The target was an archaeal class I SAM-dependent methyltransferase, or possibly one domain of it.

Target sequence: MFREKMHHGMMRERAYNLKEIVDFLGINKDWDVADLGAGDGYFSKEFLKYARSVTAIDIDIDCCSDELKEMGIKTIKADLCKYSEGKYHLLFMANVYHGLRRSCRESILNNMAKMSLKYIAILDFNEKRLFGPPFRVKKEEVIDDFLSVGFKVVKIKDLEFHYLILFEKS

Starting minibinder sequence: MTAQEEKNRLQDLIEEAVERGDEEAFLRLLRELQEAARRDGYSEEAIEMSRDYYMMLWEERRAAQ

Predicted starting complex, target first:
């Protein structure tokens, strides 16, 4: 039984400083932001404080969509392997890419490339595993993946158990 | 076997012990993971986060029964 989103959520206050992530990504009032694999909207809620708009996209968003909509977050129930609608200044994906890469690498890369006007940000587990999912994708593999669909690395932030990579459309 | 491969193996064994309810194995393997992490230079704070994670996983699995 994988409960990656739930287990991550229980540790997420200890793993992240949300303001530092917002500042690192440069989220601002000129940006429409998509939170891909948003879950209960943990990042979406913070991003809404700074962005022009936030759209939370998740295949299992039913549990939380009413709450998110009341806060002003747009919600879309979609399978990201098959979904490429909309245009956003920033696509953000936290703790989801390792799973989607395993199941639909080519599709997810193409779909994200279509939806991004400028930026993609990937936050995922690094190889310093002391907790969390057993299956992971190396930072270098993520970089190679997005280079292959027309992006380049702008900057990287290494956290104790995660990496955060900001890509820009070439 | 690299230090990270050994820790990954320990983590897999811990998750198996959680699933089957083997508390003695769970606690022993968790101690082994903590010691391996210290040898590999992890901070005590990181080791505490790891311990808390697996304790929560244990408690959640027991509550689900």
């Amino acid at each position: 039984m994988f409960r990656e989103k739930m287990h991550h959520g229980m540790m997420r206050e200890r793993a992240y400083n949300l303001k530092e992530i917002v500042d690192f990504l440069g989220i601002n009032k000129d940006w429409d932001v998509a939170d891909l694999g948003a879950g209960d909207g943990y990042f979406s809620k913070e991003f809404l404080k700074y962005a022009r708009s936030v759209t939370a996209i998740d295949i299992d968003i039913d549990c939380c969509s009413d709450e998110l909509k009341e806060m002003g977050i747009k919600t879309i129930k979609a399978d990201l392997c098959k979904y490429s609608e909309g245009k956003y200044h920033l696509l953000f994906m936290a703790n989801v890419y390792h799973g989607l890469r395993r199941s639909c690498r080519e599709s997810i890369l193409n779909n994200m490339a279509k939806m991004s006007l400028k930026y993609i940000a990937i936050l995922d587990f690094n190889e310093k595993r002391l907790f969390g999912p057993p299956f992971r994708v190396k930072k270098e593999e993520v970089i190679d993946d997005f280079l292959s669909v027309g992006f380049k690395v702008v900057k990287i932030k290494d956290l104790e158990f995660h990496y955060l990579i900001l890509f820009e459309k070439s | 076997m690299t230090a990270q491969e050994e820790k990954n193996r320990l983590q897999d064994l811990i998750e198996e012990a959680v699933e089957r309810g083997d508390e003695e194995a769970f606690l022993r393997l968790l101690r082994e993971l903590q010691e391996a992490a210290r040898r590999d230079g992890y901070s005590e704070e990181a080791i505490e986060m790891s311990r808390d994670y697996y304790m929560m996983l244990w408690e959640e699995r027991r509550a689900a029964q």

All structures and binding effects described here were computed rather than measured, and may be mistaken.

The first trial, p.Ser50Ala, was predicted to be beneficial. In the binder's third helix, serine had lain against target Leu130 and hydrogen-bonded to its backbone. Alanine gave up that bond but touched both Leu130 and target Phe131, suggesting that these hydrophobic neighbours preferred a small nonpolar group. The variant became the parent sequence, the basis for further mutation.

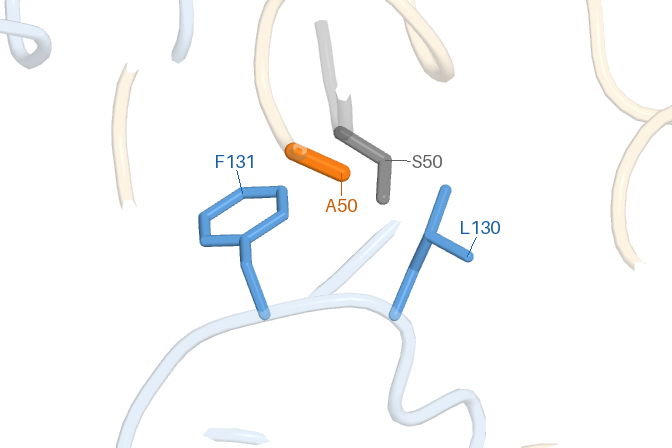
The p.Ser50Ala site with target Leu130 and Phe131, showing the old side chain in gray, the new one in orange and target residues in blue. Dashes in these pictures mark polar contacts in a single prediction; the description keeps to bonds found in a majority of the models.

With p.Asp12Ala, predicted binding was essentially unchanged. The first helix lost a salt bridge to target Arg129, and alanine found no lasting partner, while binder Tyr54 gained a hydrogen bond to the backbone of target Leu130. The bridge was apparently dispensable or compensated for, and the parent sequence was retained.

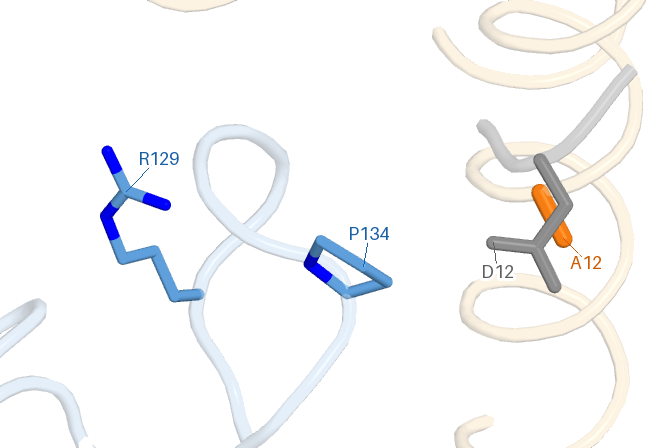
The p.Asp12Ala site with target Arg129 and Pro134.

The mutation p.Glu60Ile was predicted to be neutral and was not kept. Neither residue, late in the third helix, made steady contact with the target, which probably explained why exchanging charge for hydrophobicity mattered so little.

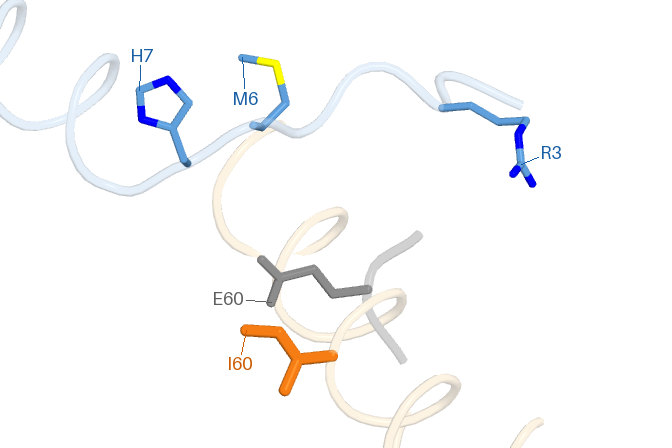
The p.Glu60Ile site with target Arg3, Met6 and His7.

Predicted binding was greatly reduced by p.Tyr42Leu. From the loop preceding the third helix, tyrosine had rested against target Lys128, Leu130 and Phe161. The variant could not be placed reliably on the target and was discarded. A branched aliphatic chain may have been unable to replace the broad face of a ring.

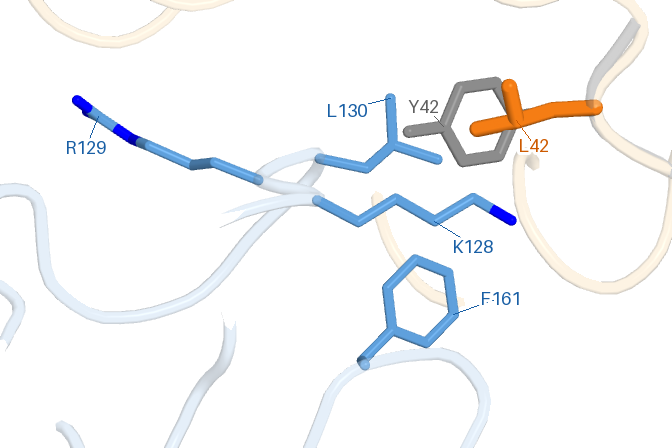
The p.Tyr42Leu variant laid onto the earlier design's pose, with target Lys128, Arg129, Leu130 and Phe161.

The next trial, p.Ala50Gly, was expected to reduce affinity. It removed the methyl group that touched target Leu130 and Phe131, and the binding arrangement became uncertain. Glycine may have left a gap or loosened the helix, so alanine was retained.

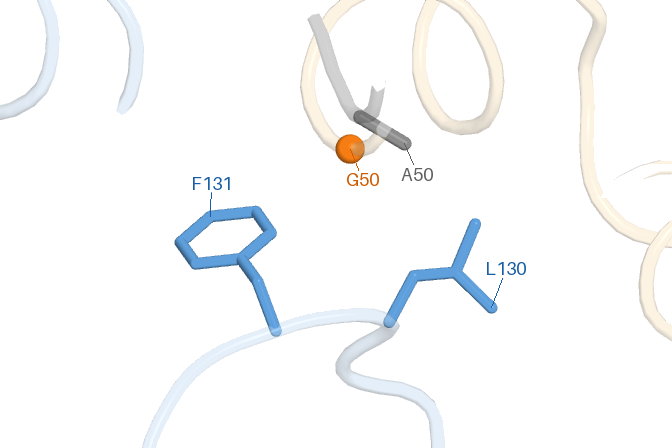
The p.Ala50Gly site with target Leu130 and Phe131.

Computed binding went down sharply with p.Tyr53Lys, which was rejected. This third-helix tyrosine had lain against target Met11, Phe131 and Gly132. No dependable model of the lysine variant's complex emerged, but a flexible, charged chain was plausibly a poor substitute for a ring on that nonpolar surface.

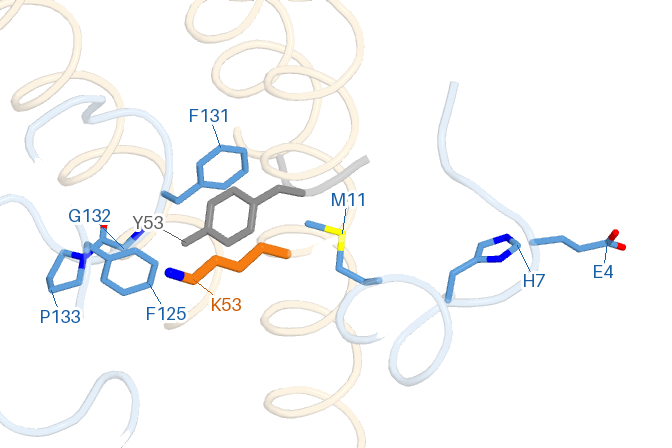
The p.Tyr53Lys site with target residues including Met11, Phe131 and Gly132.

The pair p.Gln11Ile+p.Tyr42Trp left predicted binding about the same. In the first helix, isoleucine preserved glutamine's contacts with target Arg129 and Leu130. Tryptophan kept the contacts of tyrosine and also reached target Glu160, while binder Tyr54 gained a hydrogen bond to the Leu130 backbone. A larger ring could thus be accommodated in this combination, but neither mutation was carried forward.

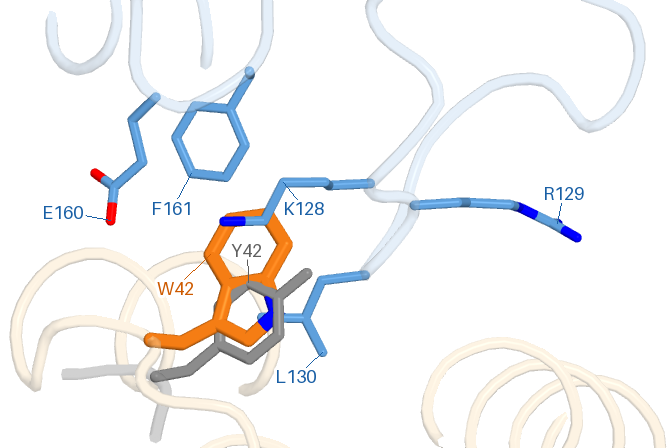
The p.Tyr42Trp site with target Lys128, Arg129, Leu130, Glu160 and Phe161.

The variant p.Ala46Met+p.Glu48Tyr was expected to be a weaker binder and was set aside. In the third helix, alanine had sat against target Phe161, and glutamate had only grazed target Arg14. Methionine may have crowded the interface, or tyrosine may have suited the nearby positive charge less well. With the binding arrangement uncertain and both changed together, neither could be singled out.

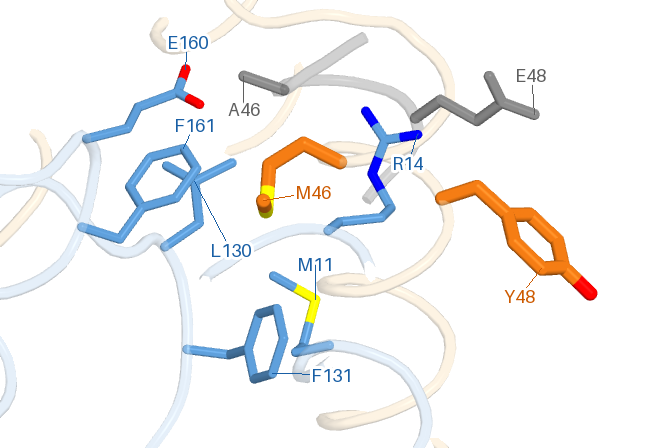
The p.Ala46Met+p.Glu48Tyr sites with target residues including Arg14 and Phe161.

The combination p.Ala37Met+p.Met49Gln was predicted to be strongly deleterious and was dropped. Ala37, in the binder's second helix, had touched target Leu130, while Met49, in the third, had spanned target Met11, Arg14, Ala15 and Phe131. The variant had no reliably modelled position. Added bulk at the first site, polarity at the largely hydrophobic second, or both could have been responsible.

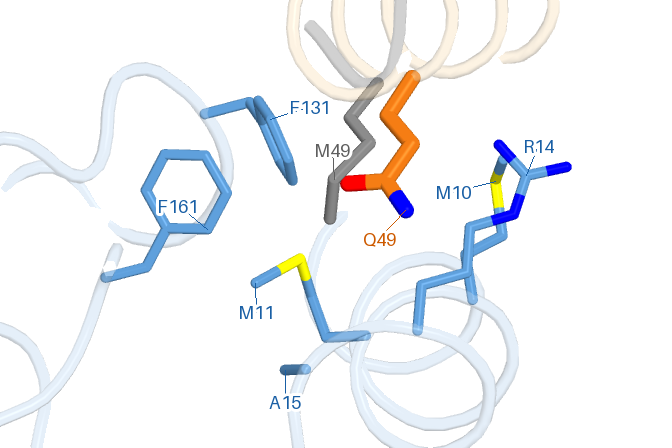
The p.Met49Gln site with target residues including Met11, Arg14, Ala15 and Phe131.

For p.Tyr53Leu, predicted binding was much reduced, and tyrosine stayed. The ring that had met target Met11, Phe131 and Gly132 was gone, and the complex could not be modelled with confidence. Since leucine and lysine both fared badly, the position seemed to need tyrosine's size or flat shape, beyond hydrophobicity alone.

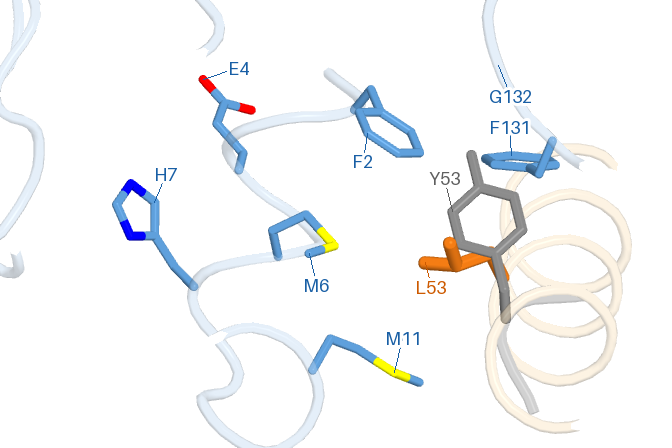
The p.Tyr53Leu site with target residues including Met11, Phe131 and Gly132.

Introducing p.Asn8Asp was predicted to be neutral. In the first helix, a glancing contact with target Arg129 became a salt bridge. Binder Tyr54 also gained a hydrogen bond to the backbone of target Leu130, while binder Tyr53 lost touch with target Gly132. The new charge pair may have done little more than repay the cost of shedding water, and it was not adopted.

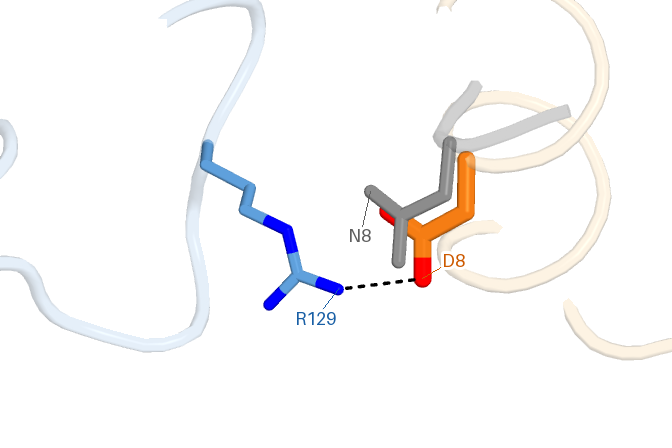
The p.Asn8Asp site with target Arg129.

The mutation p.Ala46Gly was expected to enhance affinity. Alanine had pressed against target Phe161, whereas glycine only brushed Leu130, Phe131, Glu160 and Phe161. Nearby, binder Ser43 gained hydrogen bonds to target Glu160 through its backbone and side chain. Removing the methyl group probably let the start of the third helix settle closer, and this variant became the parent sequence.

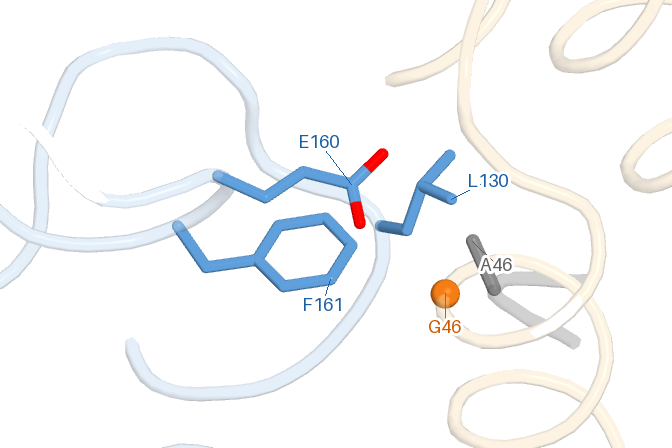
The p.Ala46Gly site with target Leu130, Glu160 and Phe161.

With p.Glu48Phe, computed binding went down. The ring lay against target Arg14, which glutamate had scarcely reached, and binder Met49 gained contact with target Phe161. However, binder Asp52 lost its salt bridge to Arg14. The added packing apparently did not compensate for weaker electrostatic pairing with the arginine, so glutamate was kept.

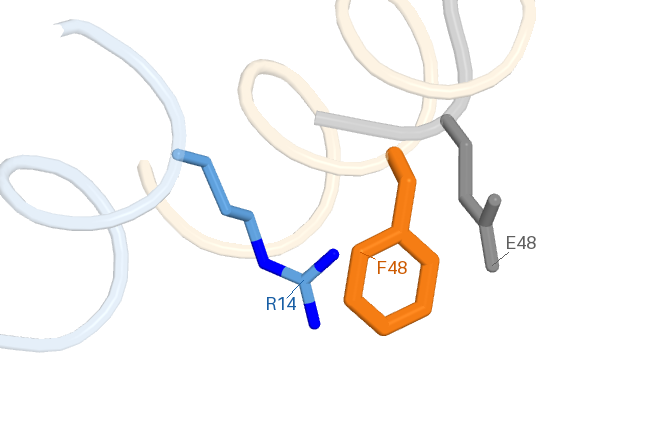
The p.Glu48Phe site with target Arg14.

Predicted binding was greatly improved by p.Gln11Ile+p.Tyr42Phe. In this parent sequence, glutamine had hydrogen-bonded to target Arg129 and to the backbone at Arg129 and Phe131. Isoleucine surrendered those bonds but stayed against Arg129 and Leu130. Phenylalanine preserved tyrosine's contacts and added target Glu160. Binder Gln4, Met49 and Tyr54 gained packing against target Arg129, Phe161 and Leu130, respectively, while binder Asp12 lost its salt bridge and Leu33 its contact with Leu130.

A more hydrophobic enclosure of Leu130 may have accounted for the gain. Neither mutation could be credited alone, because the earlier trial containing Ile11 had also lacked Gly46. Both entered the parent sequence.

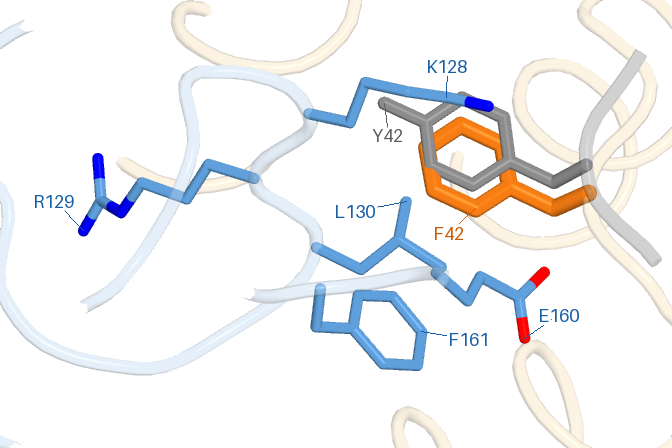
The p.Tyr42Phe site with target Lys128, Arg129, Leu130, Glu160 and Phe161.

The trial of p.Met56Ile left predicted binding effectively unchanged. In the third helix, methionine had touched target Met6 and His7, whereas isoleucine touched His7 and Met10. One hydrophobic contact seemed to stand in for another, and the parent sequence was kept.

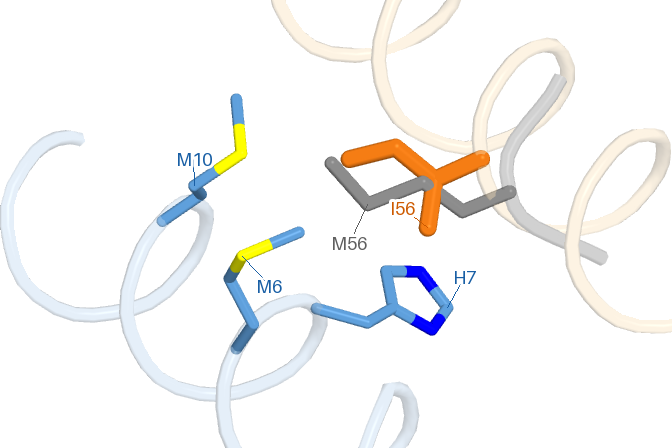
The p.Met56Ile site with target Met6, His7 and Met10.

The pair p.Gln4Tyr+p.Phe42His was predicted to be deleterious and was rejected. Early in the first helix, glutamine had lain against target Lys128 and Arg129 and hydrogen-bonded to the Arg129 backbone. Tyrosine instead touched target Glu127 and bonded to the backbone of Pro134. Histidine kept most of phenylalanine's contacts but exchanged packing against target Glu160 for a hydrogen bond, and binder Leu33 regained contact with target Leu130. The more polar ring or the lost grip on Arg129 could have explained the decline.

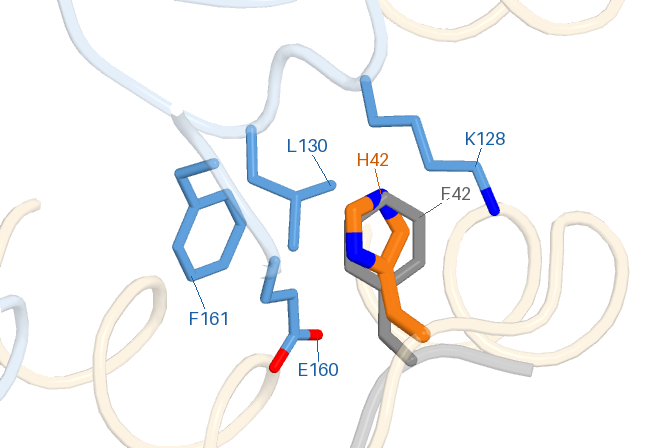
The p.Phe42His site with target Lys128, Leu130, Glu160 and Phe161.

The variant p.Glu15Gln+p.Tyr54Ile was expected to be a far weaker binder and was not retained. The first-helix glutamate lost its charge and its marginal contact with target Arg129. In the third helix, tyrosine had touched target Leu130 and Phe131 and hydrogen-bonded to the Leu130 backbone, whereas isoleucine only skimmed Leu130. Binder Ala50 also lost contact with Phe131, although Leu33 regained Leu130. The missing tyrosine seemed the likelier cause, but it was not tested separately.

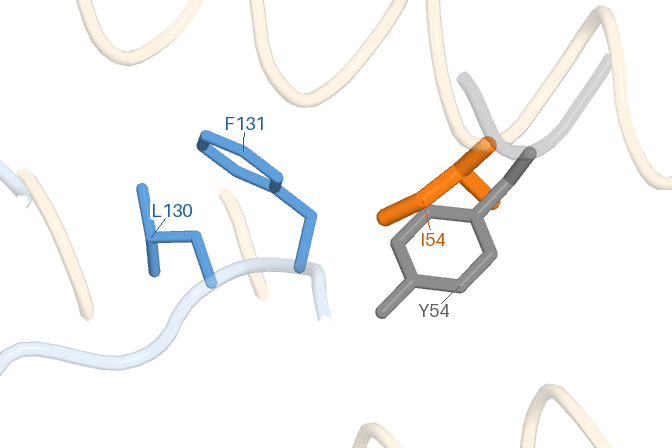
The p.Tyr54Ile site with target Leu130 and Phe131.

The best design overall carried p.Gln11Ile+p.Tyr42Phe+p.Ala46Gly+p.Ser50Ala. It was predicted to bind far more strongly than the starting design, through a confidently modelled interface.

Final sequence: MTAQEEKNRLIDLIEEAVERGDEEAFLRLLRELQEAARRDGFSEEGIEMARDYYMMLWEERRAAQ

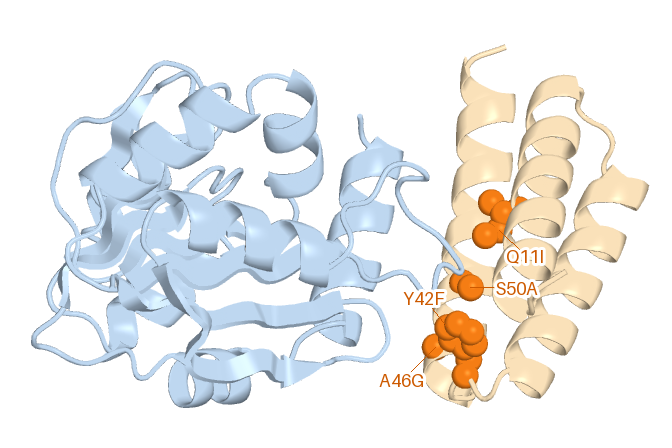
The whole final complex, with the target in pale blue, the binder in pale orange and side chains that differ from the start as orange spheres.

Taken together, the predictions favoured a close, largely hydrophobic fit around target Leu130, Phe131 and Phe161, extending to Met11. On the binder, they favoured aromatic rings at positions 42 and 53, alanine at 50, and glycine at 46, which apparently let Ser43 reach target Glu160. Ile11 and Phe42 were supported as a pair. Gln4, Ala37, Met49 and Tyr54 also carried the interface, although the case for keeping them rested on their contacts and on paired mutations.

Among charged residues, the predictions favoured keeping binder Glu48 and Asp52 near target Arg14, whereas adding or removing a salt bridge to target Arg129 made little difference. Binder positions 56 and 60 tolerated isoleucine. The changes to avoid, on these predictions, were leucine at 42, leucine or lysine at 53, glycine at 50, phenylalanine at 48 and, less certainly, extra bulk at 37 or 46.